Client: The binder covers a patch of a cystatin domain-containing protein from Hyloidea, made up of a loop near the start of the chain, a hairpin between strands, and a short helical turn.

The target sequence is: MAGTTNEQAGEPIPHRLGGFGDEKPATEEIQEIVDSVKYDFLKQSGANATKFVALYYQSQVVAGTNYRIKVDIGGDCYCLEIFVPLPYTGNKPELTSYKKKETCKDVCHS

The starting binder, an 81-residue minibinder, is: QSAEELLREAEELADEIDNYLDKMGYKYPPMEFLPDYRKPINEFYAKIKYDPEAKKLLKALIKWLEMVLEAAEEEYEYRNQ

Co-folded model of the target and the binder:
Amino acid sequence: MAGTTNEQAGEPIPHRLGGFGDEKPATEEIQEIVDSVKYDFLKQSGANATKFVALYYQSQVVAGTNYRIKVDIGGDCYCLEIFVPLPYTGNKPELTSYKKKETCKDVCHS
Amino acid sequence: QSAEELLREAEELADEIDNYLDKMGYKYPPMEFLPDYRKPINEFYAKIKYDPEAKKLLKALIKWLEMVLEAAEEEYEYRNQ
Repeated sequence: MAGTTNEQAGEPIPHRLGGFGDEKPATEEIQEIVDSVKYDFLKQSGANATKFVALYYQSQVVAGTNYRIKVDIGGDCYCLEIFVPLPYTGNKPELTSYKKKETCKDVCHS
Repeated sequence: QSAEELLREAEELADEIDNYLDKMGYKYPPMEFLPDYRKPINEFYAKIKYDPEAKKLLKALIKWLEMVLEAAEEEYEYRNQ
């Protein structure tokens, strides 16, 4: 991206800052996040899950964190979009959307 | 580790974020590209310091600040390739 300054103080336009990062392997913390919305996901999607394993994720820093997480549910893969609010708000992680994927190999938003 | 020590760690992370942003020409308060990473620290002082879960909340805030720092570091490294 060409270096376009913003309106304030000639600040440059970032290339990566403020967007979703590169895809990373899921960690134990990411698994905890998907587990926290599993009930909401099953209720909303009607999916029949024999397992619920986070594989990869991308994150975006907002006032909280937006996640795109690829989840293997046993025969199908879904990309879950989850908002994790800042801790002092008292609010729980929120499943904001989900999409069934043809394979577990594709990134959630590529 | 005490709540006071965790809060100092949070403030030190914010200082590190400031330093990376300053090196790239950004100023606090953050531009349209980042959340205000100091506001949650200040709101903690105002709202949650008497919460019996204060240490847990501070640890979660620290993890979030580490993500902000990582984002700032990645932009800096991208520019200096």

Consultant: All structures and binding effects here are predictions, not experimental findings.

Client: The binder's Pro40, in helix 2, rests against the target's Leu86 and Tyr88. Does tyrosine in place of Pro40 improve binding?

Consultant: No, predicted binding worsens. Tyrosine keeps those contacts and reaches the target's Ala63, but the binder's Glu75 loses hold of the target's Leu17. The bulkier ring may shift how the binder sits.

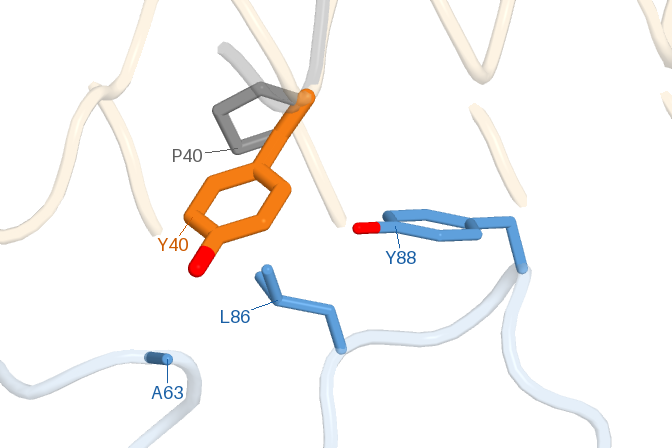
Tyrosine in place of Pro40 near the target's Ala63, Leu86 and Tyr88, with the old side chain gray, the new one orange and target residues blue. The close-ups each come from a single predicted structure, whose polar contacts are dashed; the description keeps to bonds found in a majority of the models.

Client: Glu74, in helix 3, only grazes the target's Arg16. How does aspartate in place of Glu74 alter recognition?

Consultant: Predicted recognition improves, and this design becomes the running best. Asp74 lies against Arg16 and forms a salt bridge, while the binder's Phe33 gains contact with the target's Leu17. The shorter side chain probably positions its negative charge better.

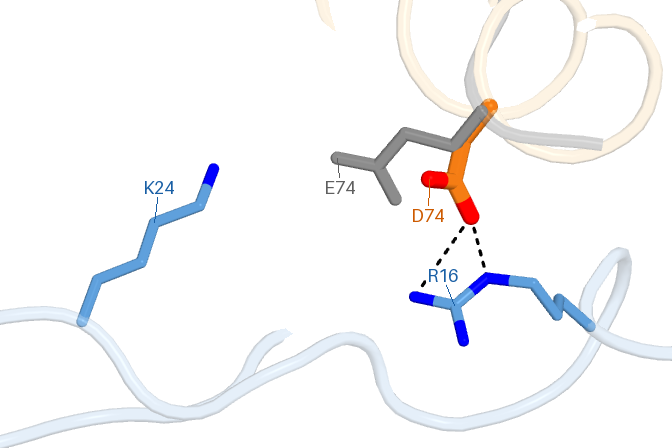
Aspartate in place of Glu74, with the target's Arg16 and Lys24.

Client: The loop residue Met31 now just brushes the target's Glu11. Which way would leucine in place of Met31 move binding?

Consultant: Modelled binding stays put, so methionine remains. Leucine's contact is equally faint, suggesting this position contributes little.

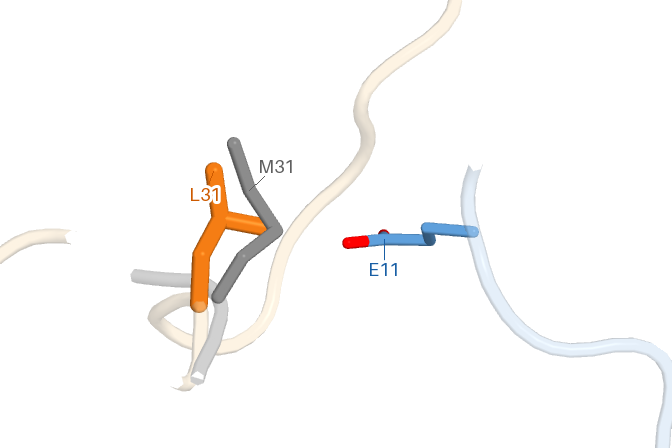
Leucine in place of Met31, beside the target's Glu11.

Client: Asp74 pairs with the target's Arg16. Give me a call on phenylalanine in place of Asp74: keep, cut or indifferent?

Consultant: Cut; predicted binding falls sharply. Phenylalanine finds no lasting contact, and the binder's Tyr26 loses the target's Glu11 and Pro12. An uncharged ring cannot form the salt bridge, and its bulk may unsettle the whole loop contact.

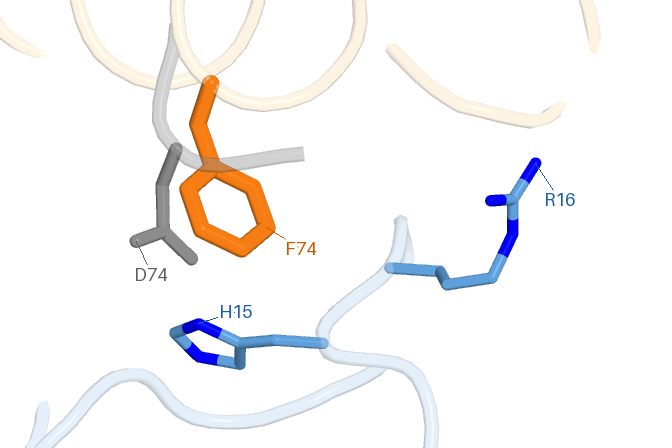
Phenylalanine in place of Asp74, with the target's His15 and Arg16.

Client: Trp64, in helix 3, presses against the target's Val61, Gly64 and Leu86 and hydrogen-bonds to the backbone of Val62 and Gly64. Does tyrosine in place of Trp64 favour binding?

Consultant: The prediction disfavours it, so tryptophan stays. Tyrosine keeps the packing and the Val62 bond but loses the Gly64 bond. Tryptophan's larger ring system probably fits the hairpin better.

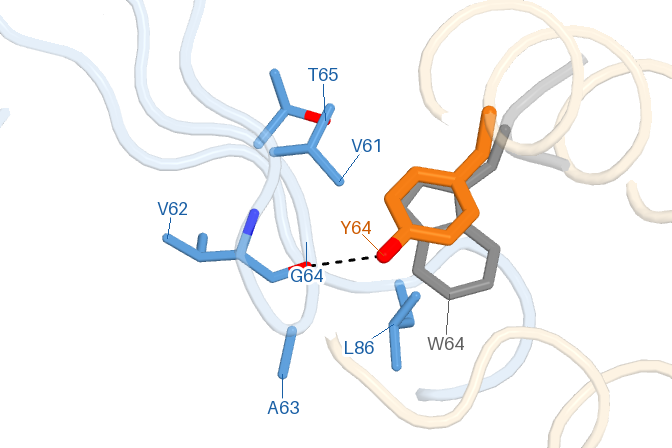
Tyrosine in place of Trp64, with the target's Val61 through Thr65 and Leu86.

Client: The loop residue Leu34 leans on the target's Leu17. With phenylalanine in place of Leu34, is this a worse binder than the running best?

Consultant: No, it is expected to bind about the same, and leucine stays. Phenylalanine also meets Leu17. The binder's Phe33 gains a backbone hydrogen bond with the target's Gly18 but loses Leu17, and some hairpin packing disappears. Gains and losses may cancel.

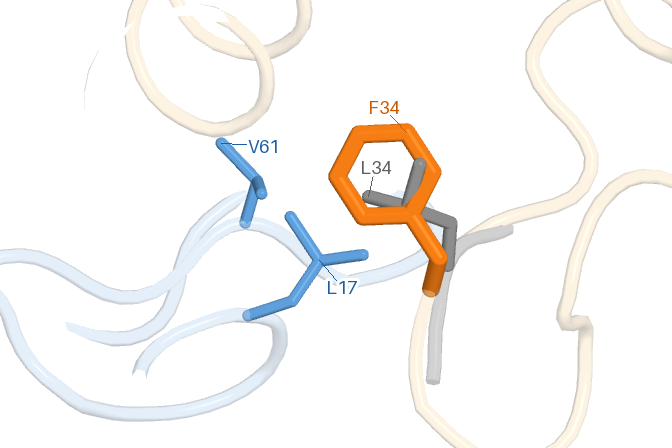
Phenylalanine in place of Leu34, with the target's Leu17 and Val61.

Client: Glu32, in the same loop, scarcely reaches the target's Asn6. Does alanine in place of Glu32 improve binding?

Consultant: No, it is roughly neutral in the prediction and is not adopted. Alanine has no stable contact, but there seems little to lose here.

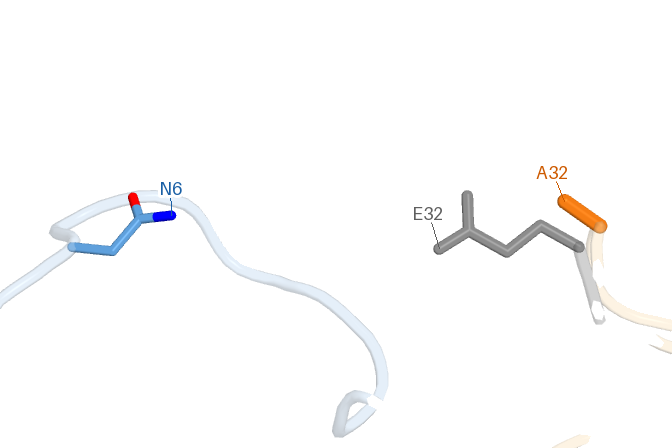
Alanine in place of Glu32, near the target's Asn6.

Client: Glu75, in helix 3, lies against the target's Pro14, His15 and Leu17 and hydrogen-bonds to the backbone of His15, Arg16 and Leu17. How does histidine in place of Glu75 alter recognition?

Consultant: Predicted recognition worsens greatly. Histidine touches only the target's Ile13 and Pro14, the backbone bonds vanish, and the binder's Glu70 loses its salt bridge with the target's Lys24. A carboxylate can accept bonds from neighbouring backbone NH groups together, which histidine probably cannot imitate.

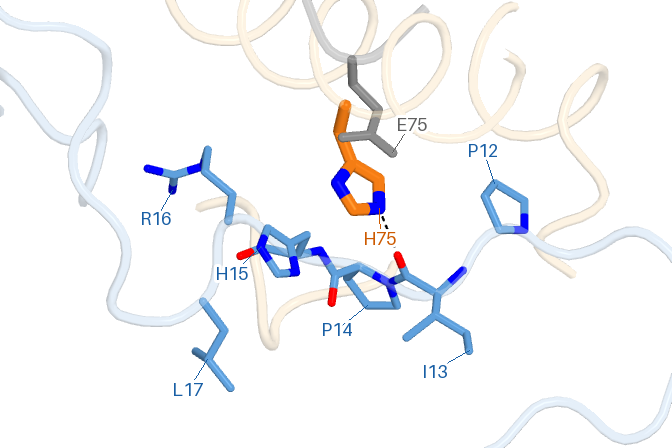
Histidine in place of Glu75, with the target's Pro12 through Leu17.

Client: Glu43, in helix 2, touches and hydrogen-bonds to the target's Tyr88. In what direction would histidine in place of Glu43 move binding?

Consultant: Upward, by prediction, making this the running best, with Asp74 retained. Histidine gives up the hydrogen bond but still packs against Tyr88, which the binder's Leu57 now reaches too. Ring-against-ring contact may suit that tyrosine better.

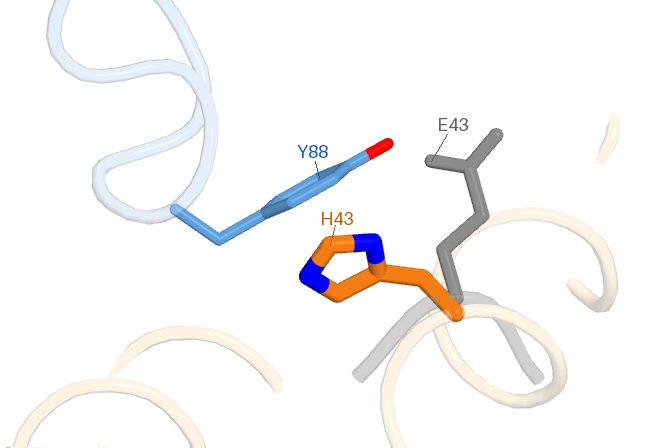
Histidine in place of Glu43, beside the target's Tyr88.

Client: Neighbouring Phe44 also meets the target's Tyr88. What is your call on tyrosine in place of Phe44?

Consultant: Cut; computed binding worsens. Tyrosine still meets Tyr88, but Leu57 loses that contact and Glu70 loses its salt bridge. The added hydroxyl may disturb the packing around Tyr88.

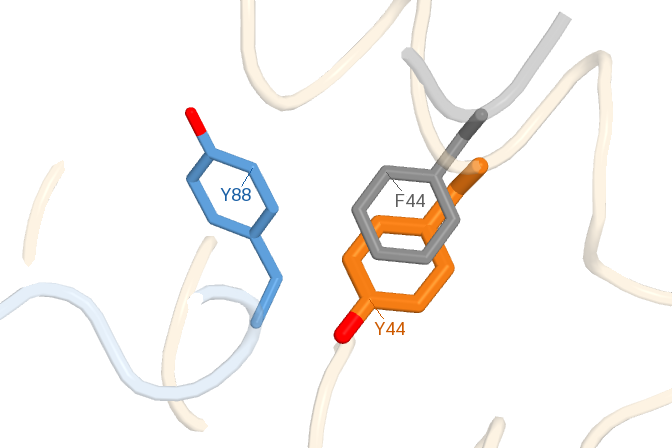
Tyrosine in place of Phe44, beside the target's Tyr88.

Client: Asp74 still holds the target's Arg16. Does glycine in place of Asp74 favour binding or disfavour it?

Consultant: It is predicted to disfavour it, so aspartate stays. Glycine merely skims the target's Pro14, His15 and Arg16. Losing the salt bridge probably matters, and glycine also tends to weaken helices.

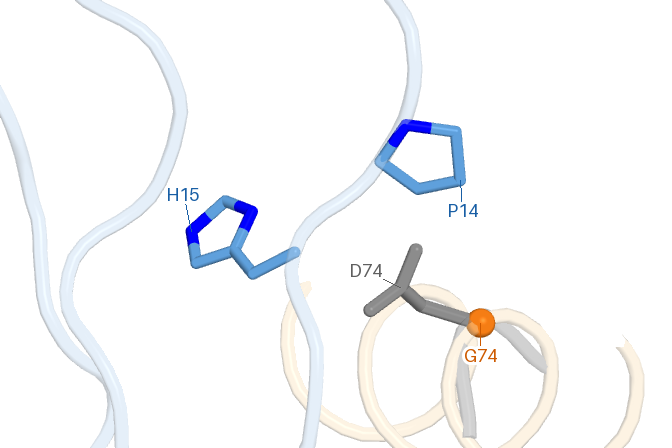
Glycine in place of Asp74 near the target's Pro14 and His15, with the old binder superimposed on the new pose.

Client: The loop residue Pro35 sits against the target's Val61 and Val62. Does alanine in place of Pro35 make a worse binder than the running best?

Consultant: Yes, it is expected to bind worse. Alanine touches Val62 and Ala63 but loses Val61. Proline's rigid ring may shape the loop to fit the hairpin.

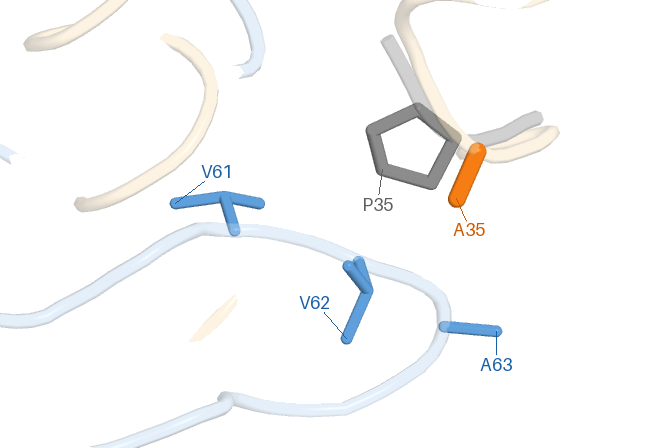
Alanine in place of Pro35, with the target's Val61, Val62 and Ala63.

Client: Tyr26, also in a loop, contacts the target's Glu11 and Pro12 and hydrogen-bonds to Pro12's backbone. Does phenylalanine in place of Tyr26 improve binding?

Consultant: No, predicted binding is about level, so tyrosine stays. Phenylalanine lies against Pro12 and Pro14 without the hydrogen bond, suggesting the hydroxyl is dispensable.

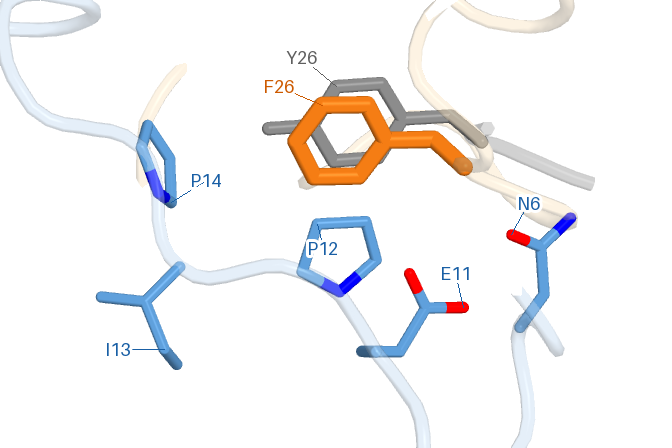
Phenylalanine in place of Tyr26, with the target's Asn6 and Glu11 through Pro14.

Client: How does leucine in place of Tyr26, at that same Glu11 and Pro12 contact, alter recognition?

Consultant: Modelled recognition worsens. Leucine only grazes the target's Leu17, and both Glu70 and Asp74 lose their salt bridges. A flat aromatic ring seems to suit this proline-rich stretch better than a branched chain.

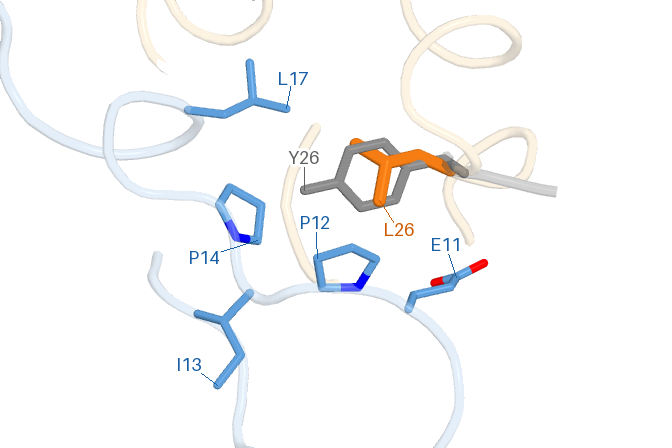
Leucine in place of Tyr26, with the target's Glu11 through Pro14 and Leu17.

Client: Trp64 still packs and hydrogen-bonds against the hairpin. With His43 now present, which way would tyrosine in place of Trp64 move binding?

Consultant: Downward again in the prediction. Tyrosine keeps the Val62 bond and touches Gly64 and Leu86, but loses the Gly64 bond and the Val61 contact. That missing bond, common to both designs, may help explain the drop.

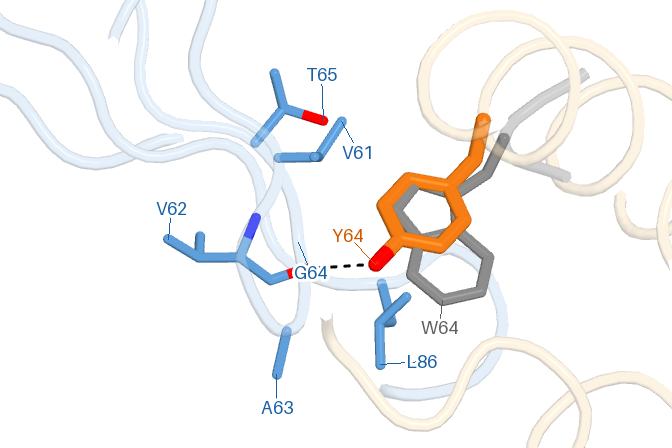
Tyrosine in place of Trp64, alongside the target's Val61 through Thr65 and Leu86.

Client: Pro35 still rests on the target's Val61 and Val62. Tryptophan in place of Pro35: keep, cut or indifferent?

Consultant: Cut; predicted binding worsens. Tryptophan keeps both contacts and adds Ala63 and a hydrogen bond to Val62's backbone, yet the binder's Leu34 loses the target's Leu17. As with alanine, loop shape may be what suffers.

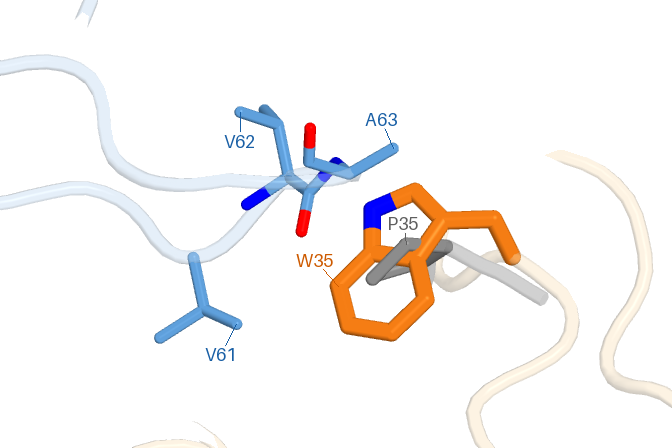
Tryptophan in place of Pro35, with the target's Val61, Val62 and Ala63.

Client: Which design is best overall?

Consultant: The one carrying Asp74 and His43, which is predicted to bind better than the start, with a confidently modelled interface.

Its sequence is: QSAEELLREAEELADEIDNYLDKMGYKYPPMEFLPDYRKPINHFYAKIKYDPEAKKLLKALIKWLEMVLEAAEDEYEYRNQ

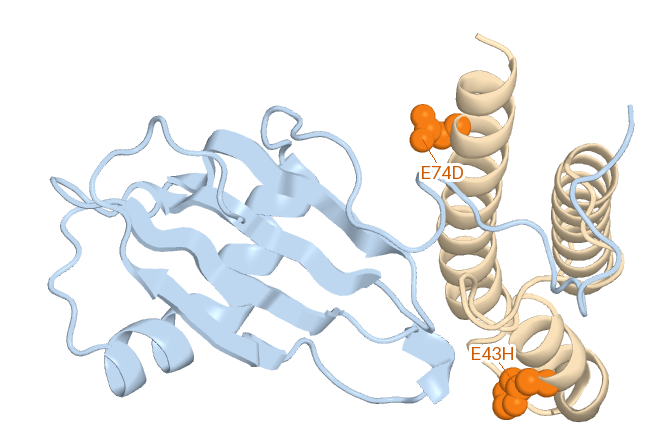
The final complex, with the target pale blue, the binder pale orange and the replacements Asp74 and His43 as orange spheres.

Client: What does this target want from a binder?

Consultant: Along the target's early loop, the predictions favour acidic side chains: Glu75 for the backbone from His15 to Leu17, and the short Asp74 for Arg16. They also favour an aromatic ring at binder position 26 against Pro12, and accept leucine or phenylalanine at 34 against Leu17. At the hairpin, they prefer Trp64, which combines packing with backbone hydrogen bonds, and the rigid Pro35. Around the target's Tyr88, they favour Pro40, His43 and Phe44. Binder positions 31 and 32 appear tolerant.

They argue most strongly against trading the acids at 74 and 75 for rings. They also discourage glycine at 74, leucine at 26, tyrosine at 40, 44 or 64, and giving up Pro35, even for extra contacts.